# Side-chain replacements in a nanobody against a DinB family protein

The target was a DinB family protein from Acidobacteriota.

Target sequence: MSTSPSEAPSVEPWLRGTYADVPAAGRAVLHALDLAAEDIHRAAADLTDLEAHARPLGLPSLAFHLRHVARSIDRILTYAEGSQLTPDQLSALKAEQTGSEPLADLLAELDRSLANAVPRVRSLASADLETFRGVGRKQLPTSAGGALIHVADHTQRHTGQIVTTSKILKALRS

Starting nanobody, numbered sequentially: QVQLVETGGGLVQPGGSLRLSCTASGFDISGQDMTWYRQAPGKQRELVAVIPPDGISANYTDSVRGRFTISRDNTKNMVYLQMNSLKPEDTAVYYCNVVNAGSWGQGTQVTVSS

Backbone model:
């Protein structure tokens, strides 16, 4: 276990004693988002803009996953809060598949989404998590707590794909 | 078997031009993203250019943007790299690849020397 003061923490966020003031379900979600941020920034380090938009093996690009994580956090939280998606959110969803933005801009959008998620998760964590929520026009059934927790598991699903995509891109270098 | 054969390299003075060709066999490129990589001595392979199946949204690494043009001829199963305004730092072995990684040709040497 590293004790160097200049090194990043050697343990994952959920083991660092942070967010002790947040109820457990919300705390776990915030820890999962912090883990995703750390893993994504590490995976994206030293990638070029061109690599970020490449689709290795025909699989979705790192850029797609970055847009999707950033924008889906906002959408899932909107459902957890009992609201419908706005026209702007629908437009952002439709624009996930294409673009040529620099990797730094993709990471900045993600960081803004993660920062904006914190107060929303805090608020939801203190609410009645059993409250019914309907997702989309079909009103598919979930709860406020189910949607809140889905922010974490959905983000981690795509974080895993980002890490793997980065490894594939780096393997093509050698 | 999938094979990629790169040709068109050579020795050229700074400011010169070369056109690289990549002949693919064993698969049809028409549905695939196709790429050029390069590897300078002692360096890792670097992704330089990408062309999607439709040929419209080609993209490039910053150091070659505006100087290099990737193109494709799906009917001949070929990919090209037009390299203009060549610089000594473009000296490398150039490889084409399908984004279905794992098989590399021998590459073609480009040497830019005054």
């Amino acid at each position: 276990m590293s004790t160097s003061p200049s090194e990043a923490p050697s343990v994952e966020p959920w083991l660092r004693g942070t967010y002790a003031d947040v109820p457990a379900a919300g705390r776990a979600v915030l820890h999962a988002l912090d883990l995703a941020a750390e893993d994504i920034h590490r995976a994206a380090a030293d990638l070029t803009d061109l690599e970020a938009h490449a689709r290795p093996l025909g699989l979705p690009s790192l850029a797609f996953h970055l847009r999707h994580v950033a924008r889906s956090i906002d959408r899932i939280l909107t459902y957890a809060e009992g609201s419908q998606l706005t026209p702007d959110q629908l437009s952002a969803l439709k624009a996930e598949q294409t673009g040529s933005e620099p990797l730094a801009d993709l990471l900045a959008e993600l960081d803004r989404s993660l920062a904006n998620a914190v107060p929303r998760v805090r608020s939801l964590a203190s609410a009645d998590l059993e409250t019914f929520r309907g997702v989309g026009r079909k009103q598919l059934p979930t709860s406020a707590g189910g949607a809140l927790i889905h922010v974490a598991d959905h983000t981690q699903r795509h974080t895993g794909q980002i890490v793997t995509t980065s490894k594939i891109l780096k393997a093509l270098r050698s | 078997q999938v094979q990629l054969v790169e040709t068109g390299g050579g020795l050229v003075q700074p400011g010169g031009s070369l056109r690289l060709s990549c002949t693919a066999s064993g698969f049809d490129i028409s549905g695939q993203d196709m790429t050029w990589y390069r590897q300078a001595p002692g360096k890792q392979r670097e992704l330089v250019a990408v062309i999607p199946p439709d040929g419209i949204s080609a993209n490039y690494t910053d150091s070659v943007r505006g100087r290099f043009t990737i193109s494709r001829d799906n009917t001949k199963n070929m990919v090209y790299l037009q390299m203009n305004s060549l610089k000594p730092e473009d000296t490398a072995v150039y490889y084409c690849n399908v984004v279905n990684a794992g098989s590399w040709g021998q590459g073609t040497q480009v040497t830019v020397s005054s």

All structures and binding outcomes described here were computed rather than measured.

## Round 1: Ala101 to Met

Ala101, in the binder's CDR3 loop, grazed target Leu57 and Leu172 before its replacement by Met. The variant, modelled with the target, was seemingly a far weaker binder, so the starting sequence remained the working design. Met101 found no stable contact, suggesting that the nearby leucines offered no pocket for a long hydrophobic side chain.

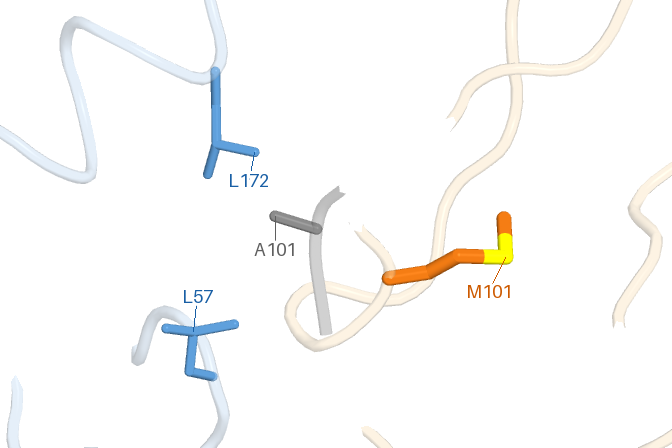
Ala101 to Met, with the old side chain in gray, the new one in orange, and target Leu57 and Leu172 in blue. Dashes in these pictures mark polar contacts in a single prediction; some don't hold up in repeat predictions, and the text doesn't count them.

## Round 2: Asn100 to Phe

The neighbouring Asn100, in faint contact with target Leu57, became Phe. The predicted consequence for complex formation was a large loss. The nanobody could not be placed reliably, perhaps because the aromatic ring needed more room than was available.

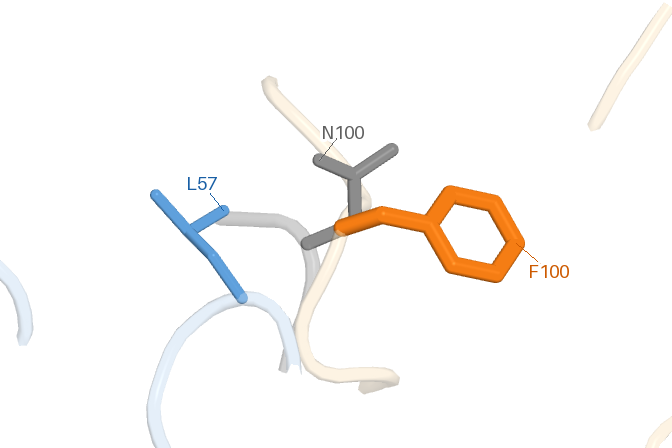
Asn100 to Phe, beside target Leu57.

## Round 3: Asp33 to Asn

Asp33 in CDR1, which formed a salt bridge with target Arg55, was changed to Asn. Here the replacement sharply lowered predicted binding. No dependable binding arrangement emerged. Asn is similar in size but neutral, so the lost charge may have been responsible.

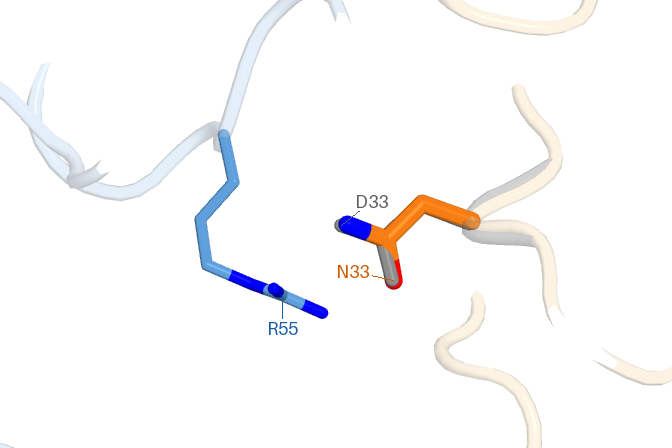
Asp33 to Asn, laid onto the working design's pose near target Arg55.

## Round 4: Asp33 to Gly

The same Asp33, paired with target Arg55, was next replaced by Gly. In the model, this variant appeared to bind far more weakly. Its position on the target was uncertain. Gly removed the carboxylate and may also have loosened CDR1.

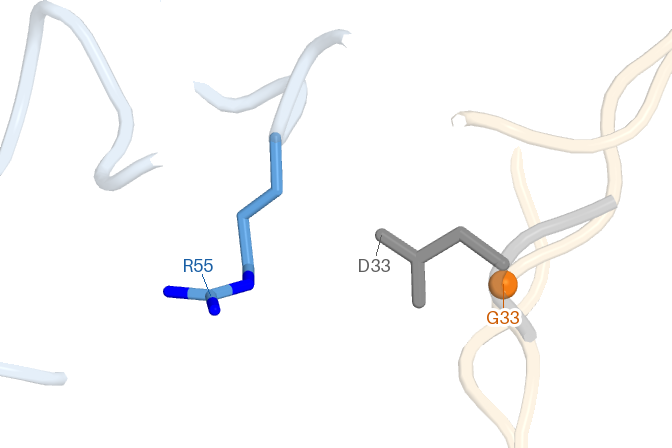
Asp33 to Gly, with target Arg55.

## Round 5: Val50 to Thr

Val50 in CDR2 rested against Leu50, in a helix of the target, and was exchanged for Thr. The computed effect on complex formation was a heavy loss. No well-defined complex was obtained. Thr keeps the branched shape but swaps a methyl for a hydroxyl, probably a poor partner for a leucine.

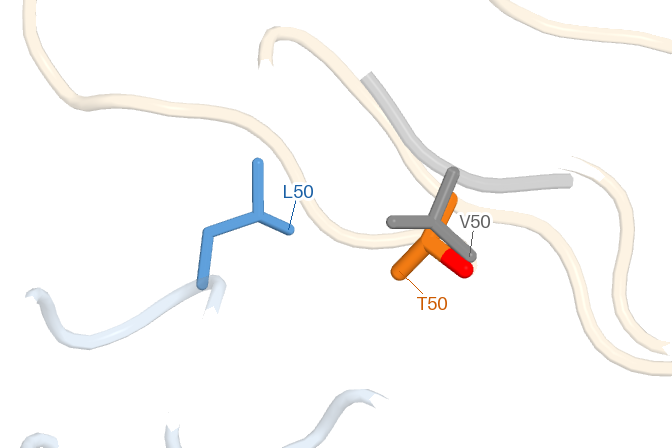
Binder Val50 to Thr, against target Leu50.

## Round 6: Ala101 to Leu

Leu took the place of binder Ala101, at the fringe of target Leu57 and Leu172. This greatly reduced expected binding. The model settled on no clear orientation and, as with Met, added bulk seemed unwelcome despite the hydrophobic surroundings.

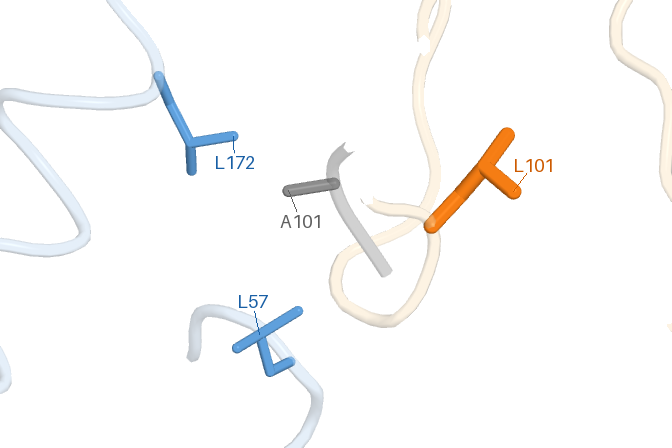
Ala101 to Leu, near target Leu57 and Leu172.

## Round 7: Asp33 to Glu

Binder Asp33, the salt-bridge partner of target Arg55, was lengthened to Glu. Modelled in the complex, the variant looked a much weaker binder. Glu33 lay against target Ala54 and Arg55 and hydrogen-bonded to the Arg55 backbone, but the salt bridge was gone, as was the packing of binder Gln44 against target Arg173. Charge alone was apparently insufficient, and the extra methylene may have misplaced the carboxylate.

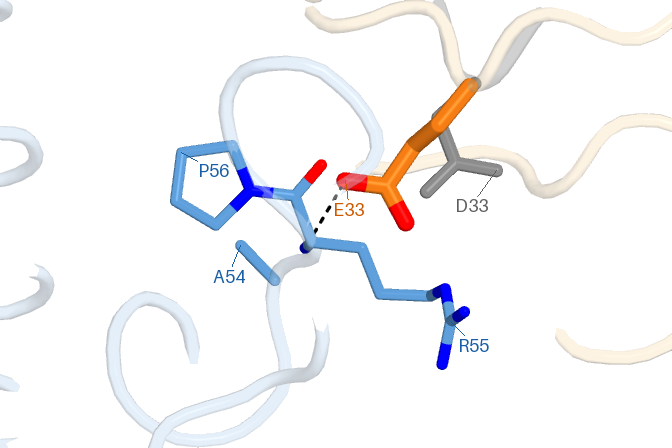
Asp33 to Glu, with target Ala54, Arg55 and Pro56.

## Round 8: Asn59 to Ala

Asn59 in CDR2, which leaned on target Leu50, was shortened to Ala. For complex formation, the prediction was a loss. Ala59 scarcely reached the leucine, suggesting that Asn, although polar, had supplied useful packing surface.

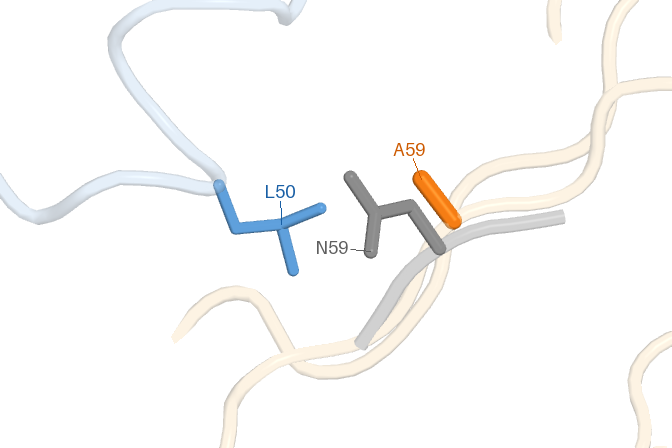
Asn59 to Ala, beside target Leu50.

## Round 9: Asn100 to Leu

Binder Asn100, which only brushed target Leu57, was replaced by Leu. Here predicted binding fell steeply. No trustworthy placement was found. As with Phe, a bulky hydrophobic group may have been hard to fit into this part of CDR3.

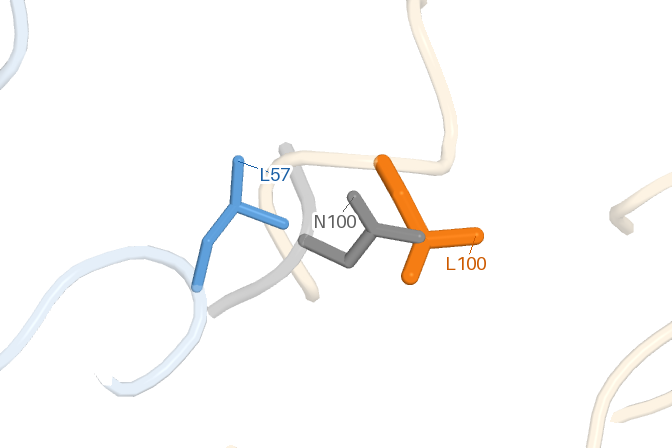
Asn100 to Leu, near target Leu57.

## Round 10: Val99 to Ile

Val99 in CDR3 packed against target Pro56 and shared a backbone-to-backbone hydrogen bond with target Leu57. It was changed to Ile. The variant, modelled with the target, was seemingly a stronger binder and became the working design. Ile99 kept both interactions and also reached target Arg55. Its extra carbon probably covered more of the target loop, while the retained β-branch supported the same backbone conformation.

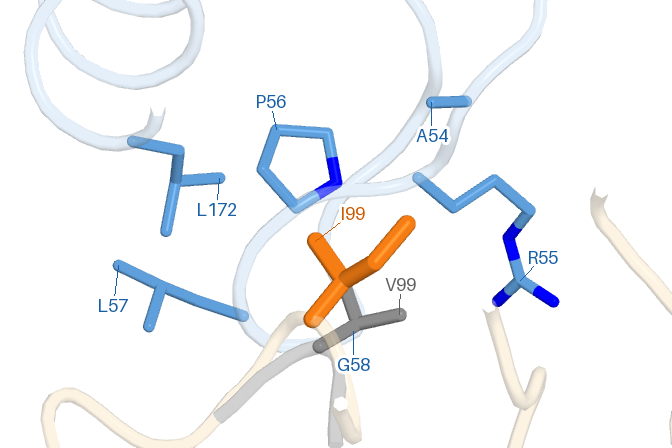
Val99 to Ile, with the target segment from Ala54 to Gly58 and target Leu172.

## Round 11: Val50 to Ala

With Ile99 in place, binder Val50, in contact with target Leu50, was trimmed to Ala. The predicted consequence for the complex was a loss, and Val was kept. Ala50 made only marginal contact with the leucine. Taken with the Thr result, this suggested a need for both reach and nonpolar character.

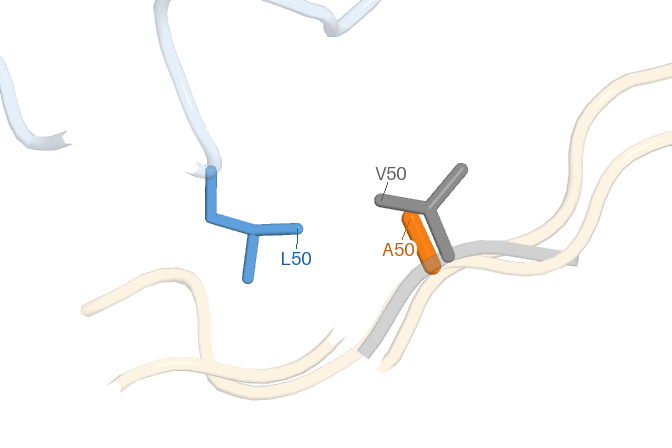
Binder Val50 to Ala, facing target Leu50.

## Round 12: Asn100 to Gly

Binder Asn100, which in the working design now packed against target Leu57, was replaced by Gly. Here the replacement raised predicted binding, and it was carried forward with Ile99. Gly100 merely skimmed target Pro56, Leu57 and Leu172, so its contacts did not explain the gain. Lacking a side chain, it may have relieved crowding or let CDR3 bend more favourably.

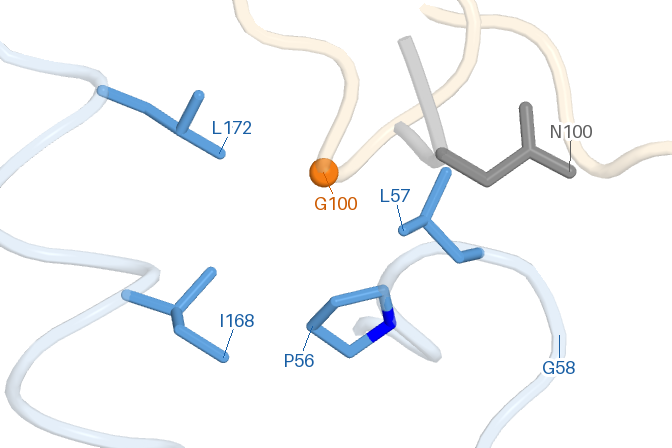
Asn100 to Gly, among target Pro56, Leu57, Gly58, Ile168 and Leu172.

## Round 13: Gly100 to Leu

The binder's new Gly100, lightly touching target Pro56, Leu57 and Leu172, was exchanged for Leu. The modelled variant appeared to bind far more weakly, so Gly stayed. The complex was poorly defined, as in round 9, consistent with limited room at this position.

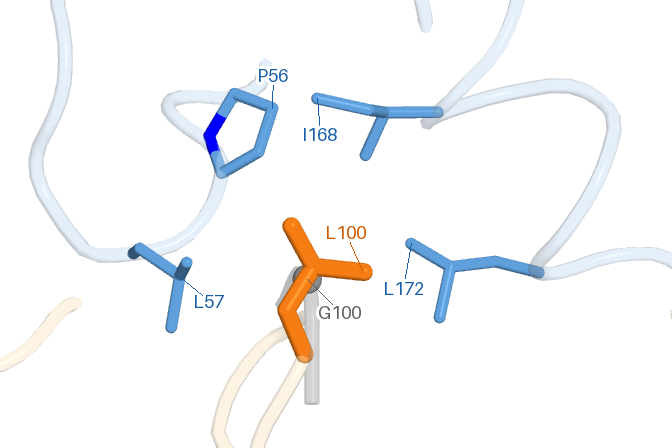
Gly100 to Leu, with target Pro56, Leu57, Ile168 and Leu172.

## Round 14: Asp33 to Tyr

Binder Asp33, by now in only slight contact with target Arg55, became Tyr. The computed result for complex formation was a large loss. The binding geometry was unresolved, and a large neutral ring was plausibly a poor substitute for a short acid near an arginine.

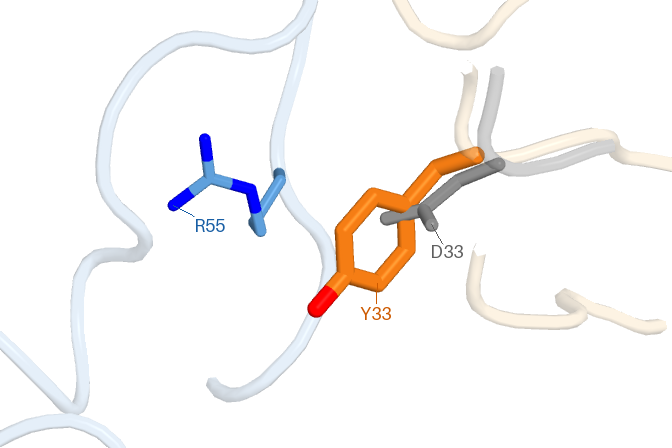
Asp33 to Tyr, near target Arg55.

## Round 15: Asp33 to Thr

Thr was substituted for binder Asp33, at the edge of target Arg55. This lowered expected binding severely. The model gave no convincing placement. Because Thr is small, bulk alone seemed unlikely to explain the sensitivity of this position.

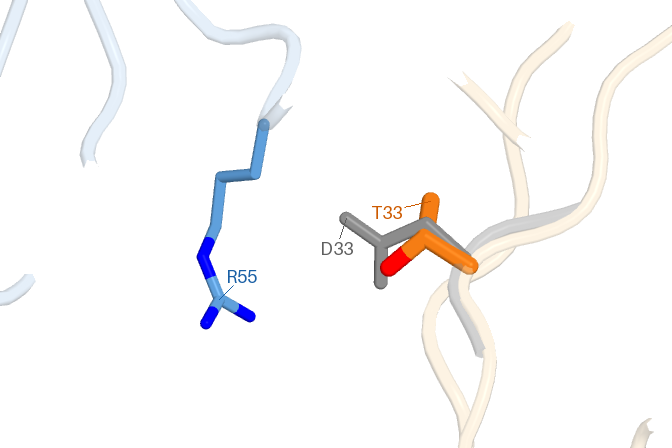
Asp33 to Thr, superimposed on the working design's pose beside target Arg55.

## Round 16: Asp33 to Asn

Binder Asp33, just touching target Arg55, was again replaced by Asn, now alongside Ile99 and Gly100. Modelled with the target, the variant was seemingly a far weaker binder, and Asp was retained. Again no reliable complex emerged. So slight a contact did not account for the loss, although longer-range attraction to Arg55 may have mattered.

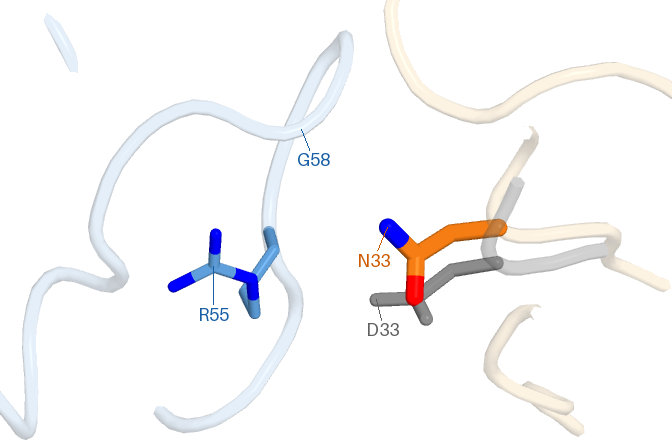
Asp33 to Asn, with target Arg55 and Gly58.

## Val99 to Ile with Asn100 to Gly

The best design overall carried Val99 to Ile and Asn100 to Gly. It was predicted to bind far better than the starting nanobody, and its interface was modelled with confidence.

Final sequence: QVQLVETGGGLVQPGGSLRLSCTASGFDISGQDMTWYRQAPGKQRELVAVIPPDGISANYTDSVRGRFTISRDNTKNMVYLQMNSLKPEDTAVYYCNVIGAGSWGQGTQVTVSS

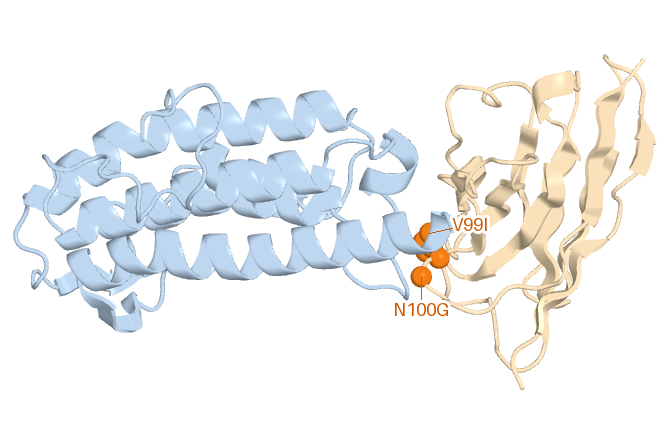
The final complex, with the target in pale blue, the binder in pale orange, and the replacements Val99 to Ile and Asn100 to Gly as orange spheres.

Much of the modelled interface came from the nanobody framework. Binder Tyr37 and Trp104 lay against target Leu172, binder Leu47 against target Leu50 and Glu51, and binder Gln44 and Arg45 against target Arg173. Arg45 also hydrogen-bonded to the target backbone at Leu172, Arg173 and Ser174. These framework positions were never varied, so their preferences remained untested.

In CDR3, the predictions favoured the branched, hydrophobic Ile at position 99, which in the final complex covered target Ala54 and Pro56 and kept its backbone hydrogen bond to target Leu57. Beside it they favoured minimal residues, Gly100 and Ala101. In CDR2 they favoured side chains long enough to meet target Leu50, namely the nonpolar Val50 and the amide of Asn59. In CDR1 they preferred the short, acidic Asp33 to every alternative tried, even after its salt bridge to target Arg55 had faded. They weighed against bulky hydrophobic residues at binder positions 100 and 101, a hydroxyl at 50, truncation at 50 or 59, and giving up Asp33, even for Glu.